Client: The target is a DUF1349 domain-containing protein from Nitrospira: MAVPQDNRFFQRGGFEGFTTYGLCQIVTSFEAYRGVHTFHPVRGEFFAVLDDPRKIDGDGARKKTSRGPKPADTSYLSLSVDSDGRTTVGADGAMLECANVKIDAGKSLWFHWAFSRFDWSPGNDFAVFEAYDGNGTQGSPVYRQLLTQSLDLEKTSQWYSDWRVCAWRPDTNFSGTLRWVVSNGLSTSTGLPRPGGAARPSALLIDCVEID

The starting minibinder is: MRQALLIFLDMYRFNKEYIGQLEPYATSPEAKALLEDIKSRLAKYEKYENDPELFAEYLEKNGIGAEELDEIKKSINRRVVALVRLLAAERAQ

Predicted starting complex, target first:
């Protein structure tokens, strides 16, 4: 079974054909931090946002108290991407999964993604795409791609990465589960307070999930 | 410019709160000196915390544009990161 053809652009206005963990929403637009950019769908009327709506309200410093679903546990993710040699470890975030996906050898998965950064150093929020053999996400993925991280955007003074395409062509026939993850990134400094910005996760935006 | 100004004030409030949380851990002379340096740099903007119009007037009068304001912000953030690293290294001893 391929990615759900009748909802690959989220055109049904929901997550039909997908499973969500943490706060995931279908929207018609998404505003980046302090309105520096407004995202629109790549195609159609809708797109998916992982880890929204933790926007800064009113005075710009106030956090919303989340009363939505329990955040997804992202602590299995560890990045060696800090230019100063520090590891960034996930803690919690949101996930979007699509099970029972088949990709014949020679074909590729394509999706559009964007990222809206709401943190700064020492925080390092990040987004990854993963593929797992079989019906679950137990064990190691057969493919993992870091889409972006806040540190890279901060280095170039960017609050967002606009729509980009990721393509993955498996080496052999693939049958399994796809997973998109957005995660807050936490310092490995045990015993020190975490910055308040880590409680305001960045958002991963997804549209146009296709196989061809 | 308005967005850059508001983002700077968000960083000011965030870092003021965060270094207050770090202060009990800054027990070495080196950590205390870095903490006081950060406090001193933040103190320059205290009167603007809740008055973005006054901050905008200050920036205009002093010829501080969005690029320079972003560099000031980054300079403070680098020092906060340096403090966190120093405290982490001291705790590992």
């Amino acid at each position: 079974m391929a990615v759900p053809q009748d909802n690959r652009f989220f055109q049904r206005g929901g997550f039909e054909g997908f499973t969500t963990y943490g706060l995931c929403q279908i929207v018609t637009s998404f505003e980046a931090y302090r309105g520096v950019h407004t995202f629109h769908p790549v195609r159609g009327e809708f797109f998916a946002v992982l880890d929204d709506p933790r926007k800064i309200d009113g005075d710009g410093a106030r956090k919303k108290t989340s009363r939505g679903p329990k955040p997804a546990d992202t602590s299995y993710l560890s990045l060696s991407v800090d230019s100063d040699g520090r590891t960034t470890v996930g803690a919690d975030g949101a996930m979007l999964e699509c099970a029972n996906v088949k990709i014949d050898a020679g074909k590729s998965l394509w999706f559009h993604w964007a990222f809206s950064r709401f943190d700064w150093s020492p925080g390092n929020d990040f987004a990854v795409f993963e593929a797992y053999d079989g019906n679950g996400t137990q064990g190691s993925p057969v493919y993992r791609q870091l889409l972006t991280q806040s540190l890279d955007l901060e280095k170039t003074s960017q609050w967002y990465s606009d729509w980009r395409v990721c393509a993955w062509r498996p080496d052999t026939n693939f049958s399994g589960t796809l997973r998109w993850v957005v995660s807050n990134g936490l310092s490995t400094s045990t015993g020190l307070p975490r910055p308040g910005g880590a409680a305001r996760p960045s958002a991963l935006l997804i549209d146009c999930v296709e196989i061809d | 410019m308005r967005q850059a100004l508001l983002i700077f004030l968000d960083m000011y409030r965030f870092n003021k709160e965060y270094i207050g949380q770090l202060e009990p851990y800054a027990t070495s002379p080196e950590a205390k000196a870095l903490l006081e340096d950060i406090k001193s740099r933040l103190a320059k903007y205290e009167k603007y915390e809740n008055d973005p119009e006054l901050f905008a007037e200050y920036l205009e009068k002093n010829g501080i544009g969005a690029e320079e304001l972003d560099e000031i912000k980054k300079s403070i953030n680098r020092r906060v990161v340096a403090l966190v690293r120093l405290l982490a290294a001291e705790r590992a001893q």

Consultant: The structures and binding effects that follow, however plausible, are computed rather than measured.

Client: Take methionine in place of Phe14, phenylalanine in place of Leu6 and isoleucine in place of Val81. The originals touch the target's Trp120 and Pro195–Gly197, Arg34, and Ser121–Pro122, respectively. Better, worse or a tie?

Consultant: Far worse, as predicted. No reliable binding pose emerges, and the three mutations can't be judged separately.

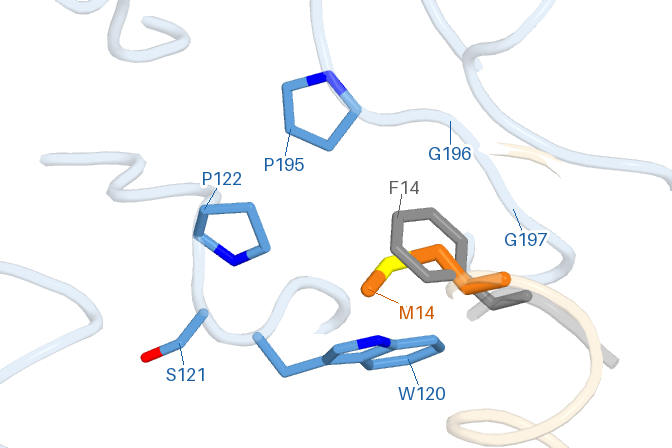
Methionine in place of Phe14 near target Trp120 and Pro195–Gly197, with the old side chain gray, the new orange and target residues blue. The close-ups each come from a single predicted structure, whose polar contacts are dashed; a bond that most other predictions lack is treated as absent in the text.

Client: Binder Tyr18 lies against target Pro122 and Pro193–Pro195, hydrogen-bonding to Pro193's backbone. How does binding shift with phenylalanine in place of Tyr18?

Consultant: No real shift is predicted. The ring still meets target Pro122, Arg194 and Pro195, so the hydroxyl seems dispensable.

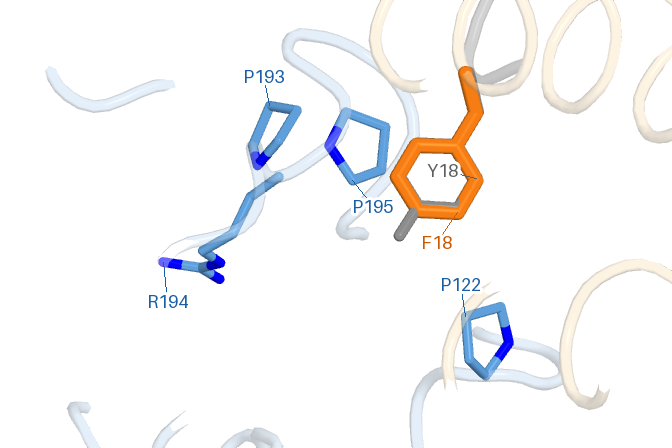
Phenylalanine in place of Tyr18, beside target Pro122 and Pro193–Pro195.

Client: Binder Met11 only grazes target Trp120. Is isoleucine in place of Met11 better or worse?

Consultant: Better in the prediction, making this the current lead. Isoleucine nestles against target Trp120 and Trp159; a stiffer, branched hydrocarbon probably suits those rings.

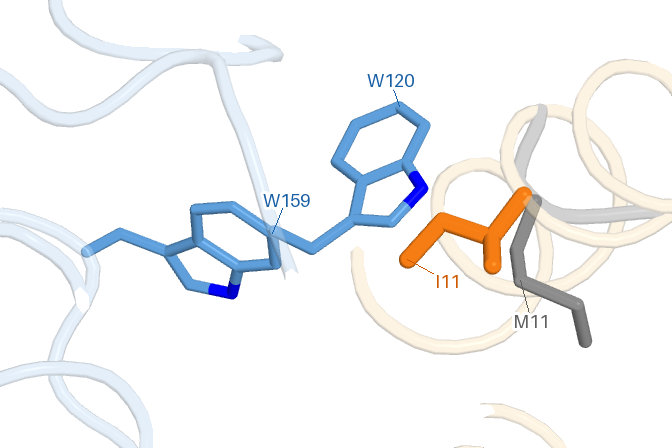
Isoleucine in place of Met11, with target Trp120 and Trp159.

Client: Consider threonine in place of Tyr18, tyrosine in place of Arg85 and threonine in place of Arg91. The originals contact target Pro193–Pro195, Asp84 and Arg86, and Thr190 and Leu192, respectively. Is binding unchanged?

Consultant: No, predicted binding drops sharply, with no dependable pose. Losing a ring, the salt bridge to target Asp84 and a long side chain together may be too much.

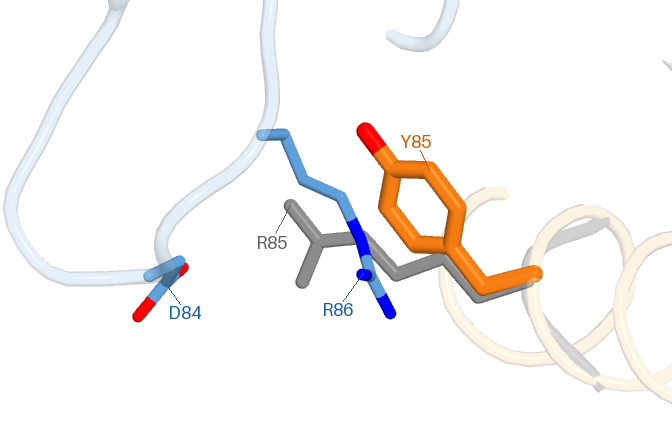
Tyrosine in place of Arg85, overlaid on the earlier pose near target Asp84 and Arg86.

Client: What happens to affinity with valine in place of Ile11, phenylalanine in place of Tyr18 and glutamate in place of Gln21? Ile11 touches both target tryptophans, Tyr18 touches Pro193–Pro195, and Gln21 touches Pro193.

Consultant: Predicted affinity rises, and all three enter the current lead. Val11 keeps target Trp120, Phe18 reaches Pro122, and Glu21 keeps Pro193. Binder Phe14 adds contacts with target Gly196–Gly197, and binder Asn77 bonds to Ser121's backbone. The helices may sit more snugly, but no single mutation earns the credit.

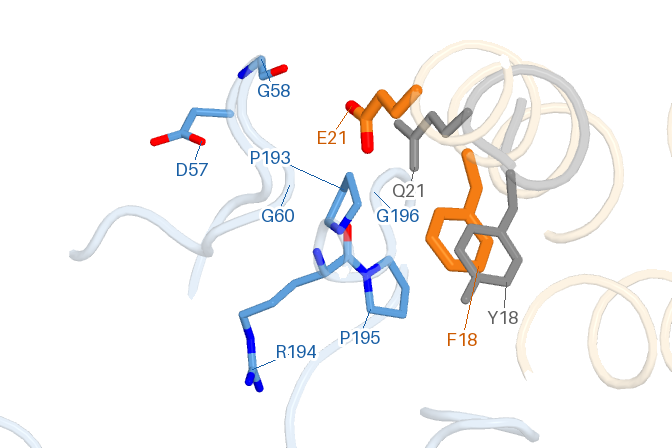
Phenylalanine in place of Tyr18 and glutamate in place of Gln21, near target Pro193–Gly196.

Client: Binder Leu6 and Leu87 rest on target Arg34 and Leu192, respectively. Do valine in place of Leu6 and glycine in place of Leu87 outperform the current lead?

Consultant: No, the mutant is predicted to underperform badly and lacks a credible pose. Both remove hydrophobic surface, and glycine may also loosen its helix.

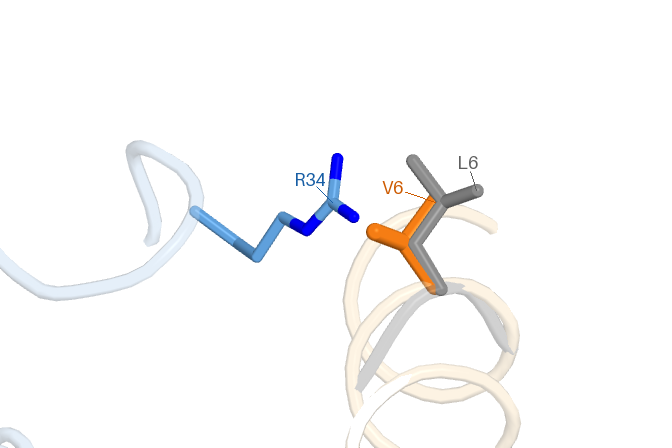
Valine in place of Leu6, overlaid on the earlier pose beside target Arg34.

Client: Binder Lys73 just brushes target Trp159. How would you label arginine in place of Lys73?

Consultant: A predicted tie, so it isn't kept. Arginine has the same charge and the same glancing contact.

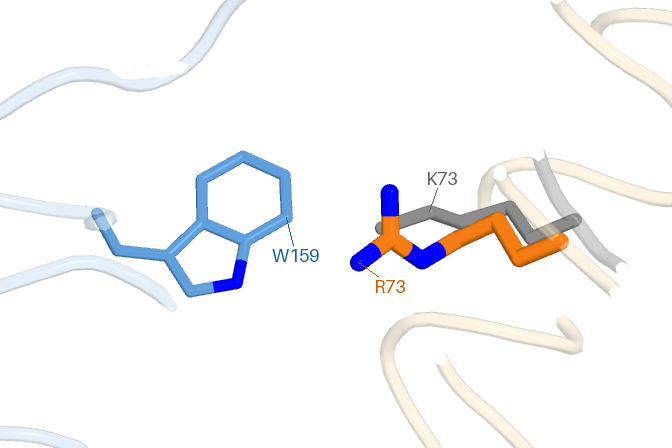
Arginine in place of Lys73, near target Trp159.

Client: Binder Phe18 covers target Pro122, Arg194 and Pro195. Does aspartate in place of Phe18 move binding?

Consultant: Not appreciably in the prediction, and Phe18 stays. Aspartate retains target Pro195 and forms a salt bridge with Arg200, which may offset lost packing both here and at binder Phe14.

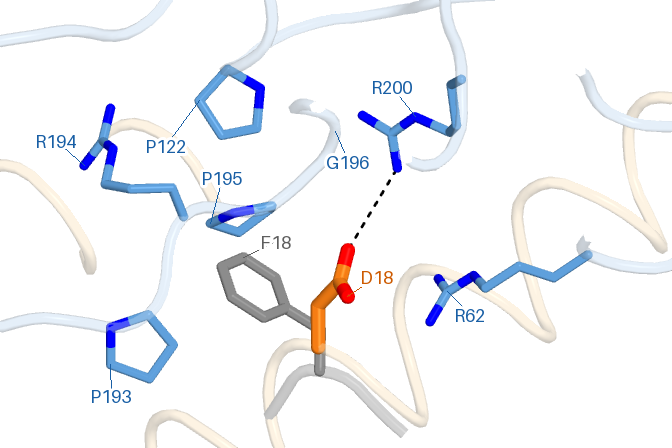
Aspartate in place of Phe18, with target Pro195 and Arg200.

Client: Are isoleucine in place of Leu6, on target Arg34, and lysine in place of Leu87, on target Leu192, better or worse than the current lead?

Consultant: Much worse, by prediction. Ile6 still meets target Arg34, but Lys87 finds no lasting partner, and binder Arg91 and Glu21 lose target Leu192 and Pro193. A charge plausibly disrupts this hydrophobic patch, though isoleucine could contribute.

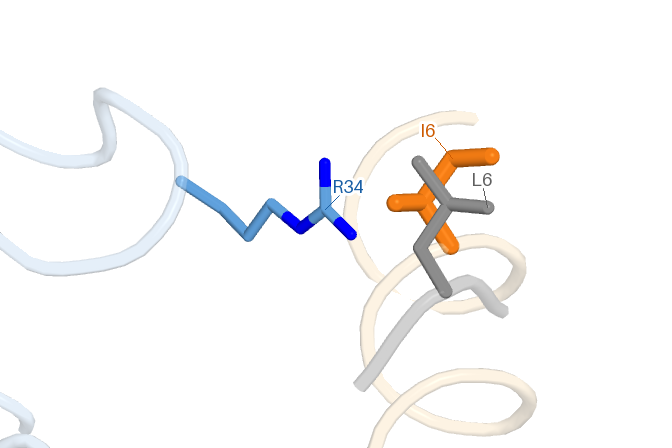
Isoleucine in place of Leu6, beside target Arg34.

Client: Take leucine in place of Val11, glutamine in place of Phe14 and asparagine in place of Asp70. The first two originals share target Trp120, Phe14 also covers Pro195–Gly197, and Asp70 hydrogen-bonds to Ser157. Does binding hold steady?

Consultant: No, it is expected to fall steeply. Leu11 and Gln14 still touch target Trp120, but Gln14 leaves Pro195–Gly197 and Asn70 hardly reaches Ser157. A flat ring probably fits that glycine-rich loop better than a flexible amide.

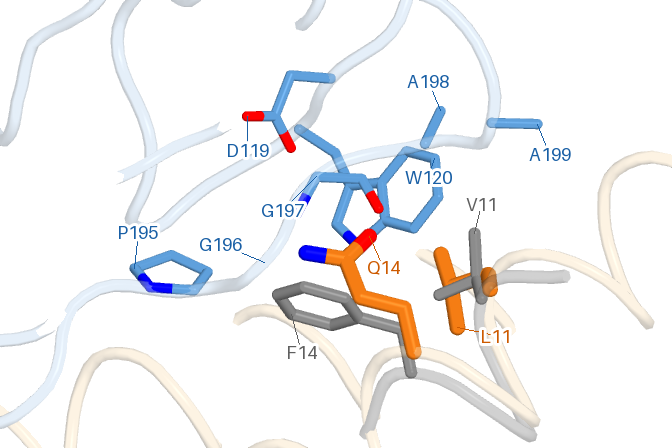
Glutamine in place of Phe14 and leucine in place of Val11, near target Trp120 and Pro195–Gly197.

Client: What do histidine in place of Phe14 and proline in place of Glu17 do to affinity? Phe14 spans target Trp120 and that loop; Glu17 skims Gly196–Gly197.

Consultant: They lower predicted affinity. Histidine touches target Trp120, Gly197 and Ala198 and bonds to Gly197's backbone, but loses Pro195 and Gly196. Proline makes no stable contact and may distort the binder's first helix.

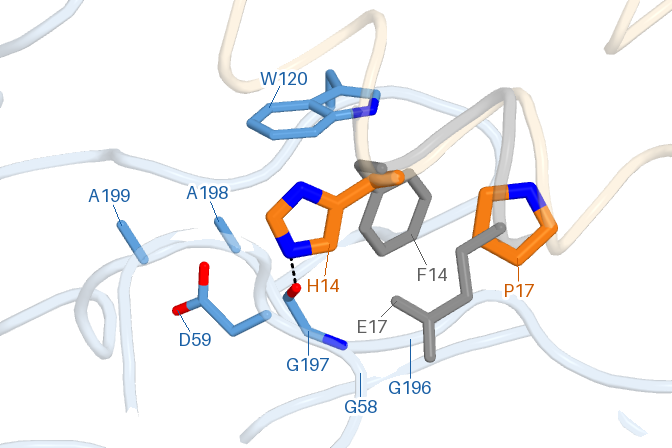
Histidine in place of Phe14 and proline in place of Glu17, near target Trp120 and Gly196–Ala198.

Client: Do lysine in place of Pro24, glutamate in place of Asp70 and leucine in place of Arg91 beat the current lead? Pro24 has no steady partner, Asp70 bonds to target Ser157, and Arg91 leans on target Leu192.

Consultant: No, this mutant is predicted to trail it. Lys24 stays unengaged and the other two keep their partners, so local contacts explain little. Elsewhere, binder Phe18 loses target Arg194 and binder Asn77 loses its bond to target Ser121.

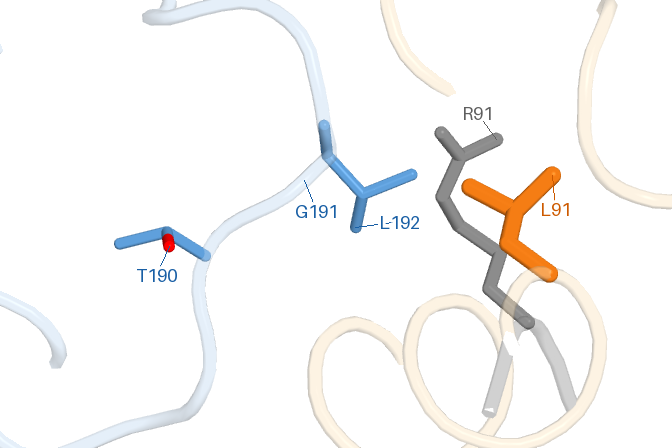
Leucine in place of Arg91, beside target Thr190–Leu192.

Client: Rate lysine in place of Leu6, leucine in place of Phe14 and arginine in place of Asn77. The originals engage target Arg34, Trp120 and Pro195–Gly197, and Ser121's backbone, respectively.

Consultant: Far worse in the modelling, with no trustworthy pose. Repulsion between binder Lys6 and target Arg34, the missing ring or arginine's bulk could each be responsible.

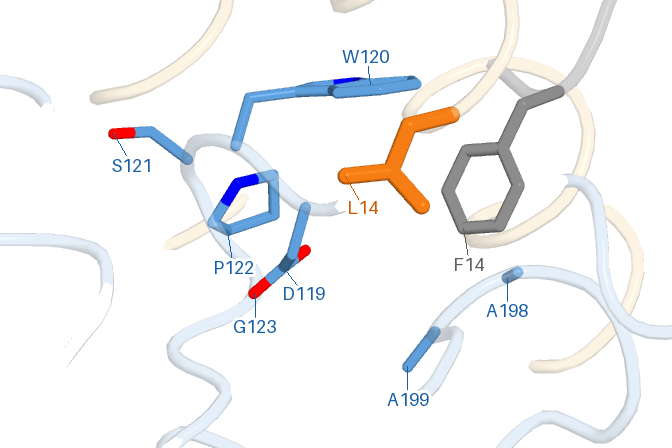
Leucine in place of Phe14, near target Trp120–Pro122.

Client: How does binding shift with methionine in place of Phe18, tyrosine in place of Val81 and methionine in place of Leu87? The originals touch target Pro122, Arg194 and Pro195; Ser121–Pro122; and Leu192, respectively.

Consultant: Sharply downward, as computed, without a convincing pose. Tyrosine may crowd the target's Ser121 loop, but the methionines can't be cleared.

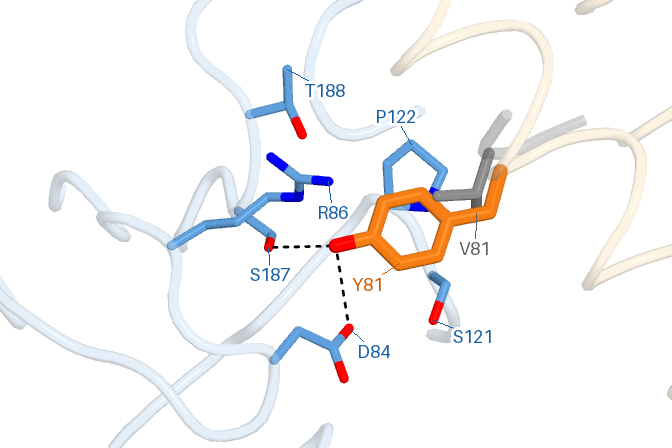
Tyrosine in place of Val81, near target Ser121 and Pro122.

Client: Binder Asp10 hydrogen-bonds to target Tyr33 and forms a salt bridge with Arg34. Is asparagine in place of Asp10 better or worse?

Consultant: Predicted binding is much worse, and no reliable pose remains. Asparagine is similar in size but neutral, suggesting that the charge pairing with target Arg34 anchors the binder.

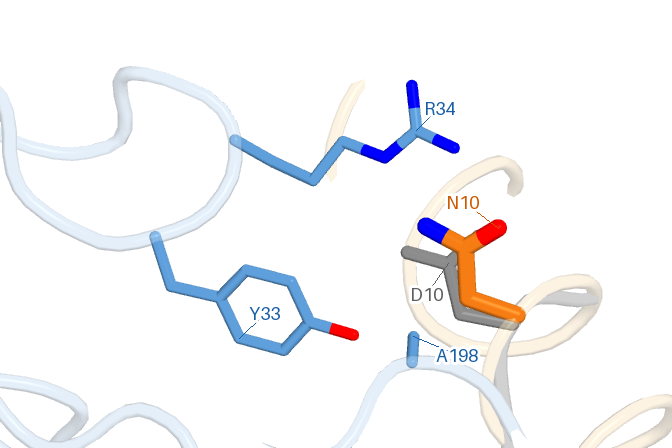
Asparagine in place of Asp10, overlaid on the earlier pose with target Tyr33 and Arg34.

Client: Do glutamate in place of Asp70, which bonds to target Ser157, and arginine in place of Lys73, which grazes target Trp159, leave binding unchanged?

Consultant: No, predicted binding rises, and both are kept. Glu70 touches the target only lightly, but Arg73 forms a salt bridge with target Glu154, despite target Arg117 nearby. Binder Lys74 gains bonds to the target's Glu154–Lys155 backbone. Arginine alone tied, so glutamate may help position it.

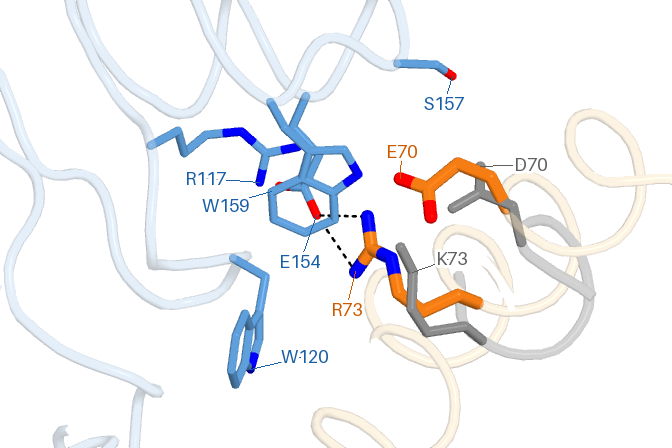
Arginine in place of Lys73 and glutamate in place of Asp70, near target Arg117, Glu154 and Ser157.

Client: Which design comes out best overall?

Consultant: That mutant, predicted to bind far better than the start. It carries Val11, Phe18, Glu21, Glu70 and Arg73: MRQALLIFLDVYRFNKEFIGELEPYATSPEAKALLEDIKSRLAKYEKYENDPELFAEYLEKNGIGAEELEEIRKSINRRVVALVRLLAAERAQ

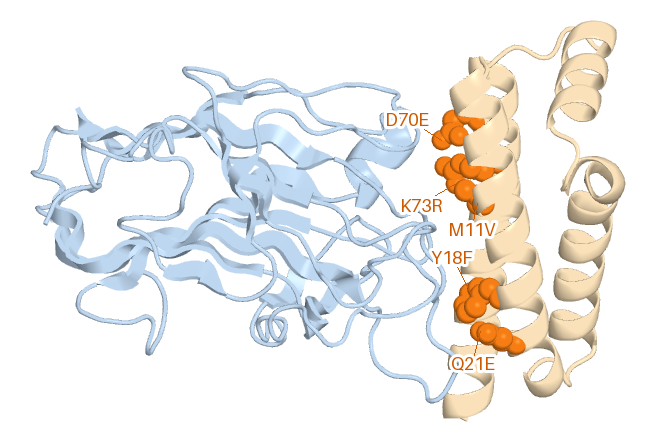
The final complex, with the target pale blue, the binder pale orange and side chains differing from the start as orange spheres.

Client: What does this target want from a binder?

Consultant: The predictions favor two helices gripping mostly loops. On the binder's first helix, they favor negative Asp10 against target Tyr33 and Arg34, a branched hydrophobic residue at 11 against Trp120, and Phe14 between Trp120 and the glycine-rich loop. Position 18 accepts phenylalanine, tyrosine or aspartate.

On the fourth helix, they favor compact Val81 at target Pro122, hydrophobic Leu87 on Leu192, and Glu70 together with Arg73 near Glu154.

They argue most directly against neutralizing Asp10. Every mutant replacing binder Leu6, Phe14, Val81 or Leu87 also has weaker predicted binding, though always alongside other mutations, so those cautions are less certain.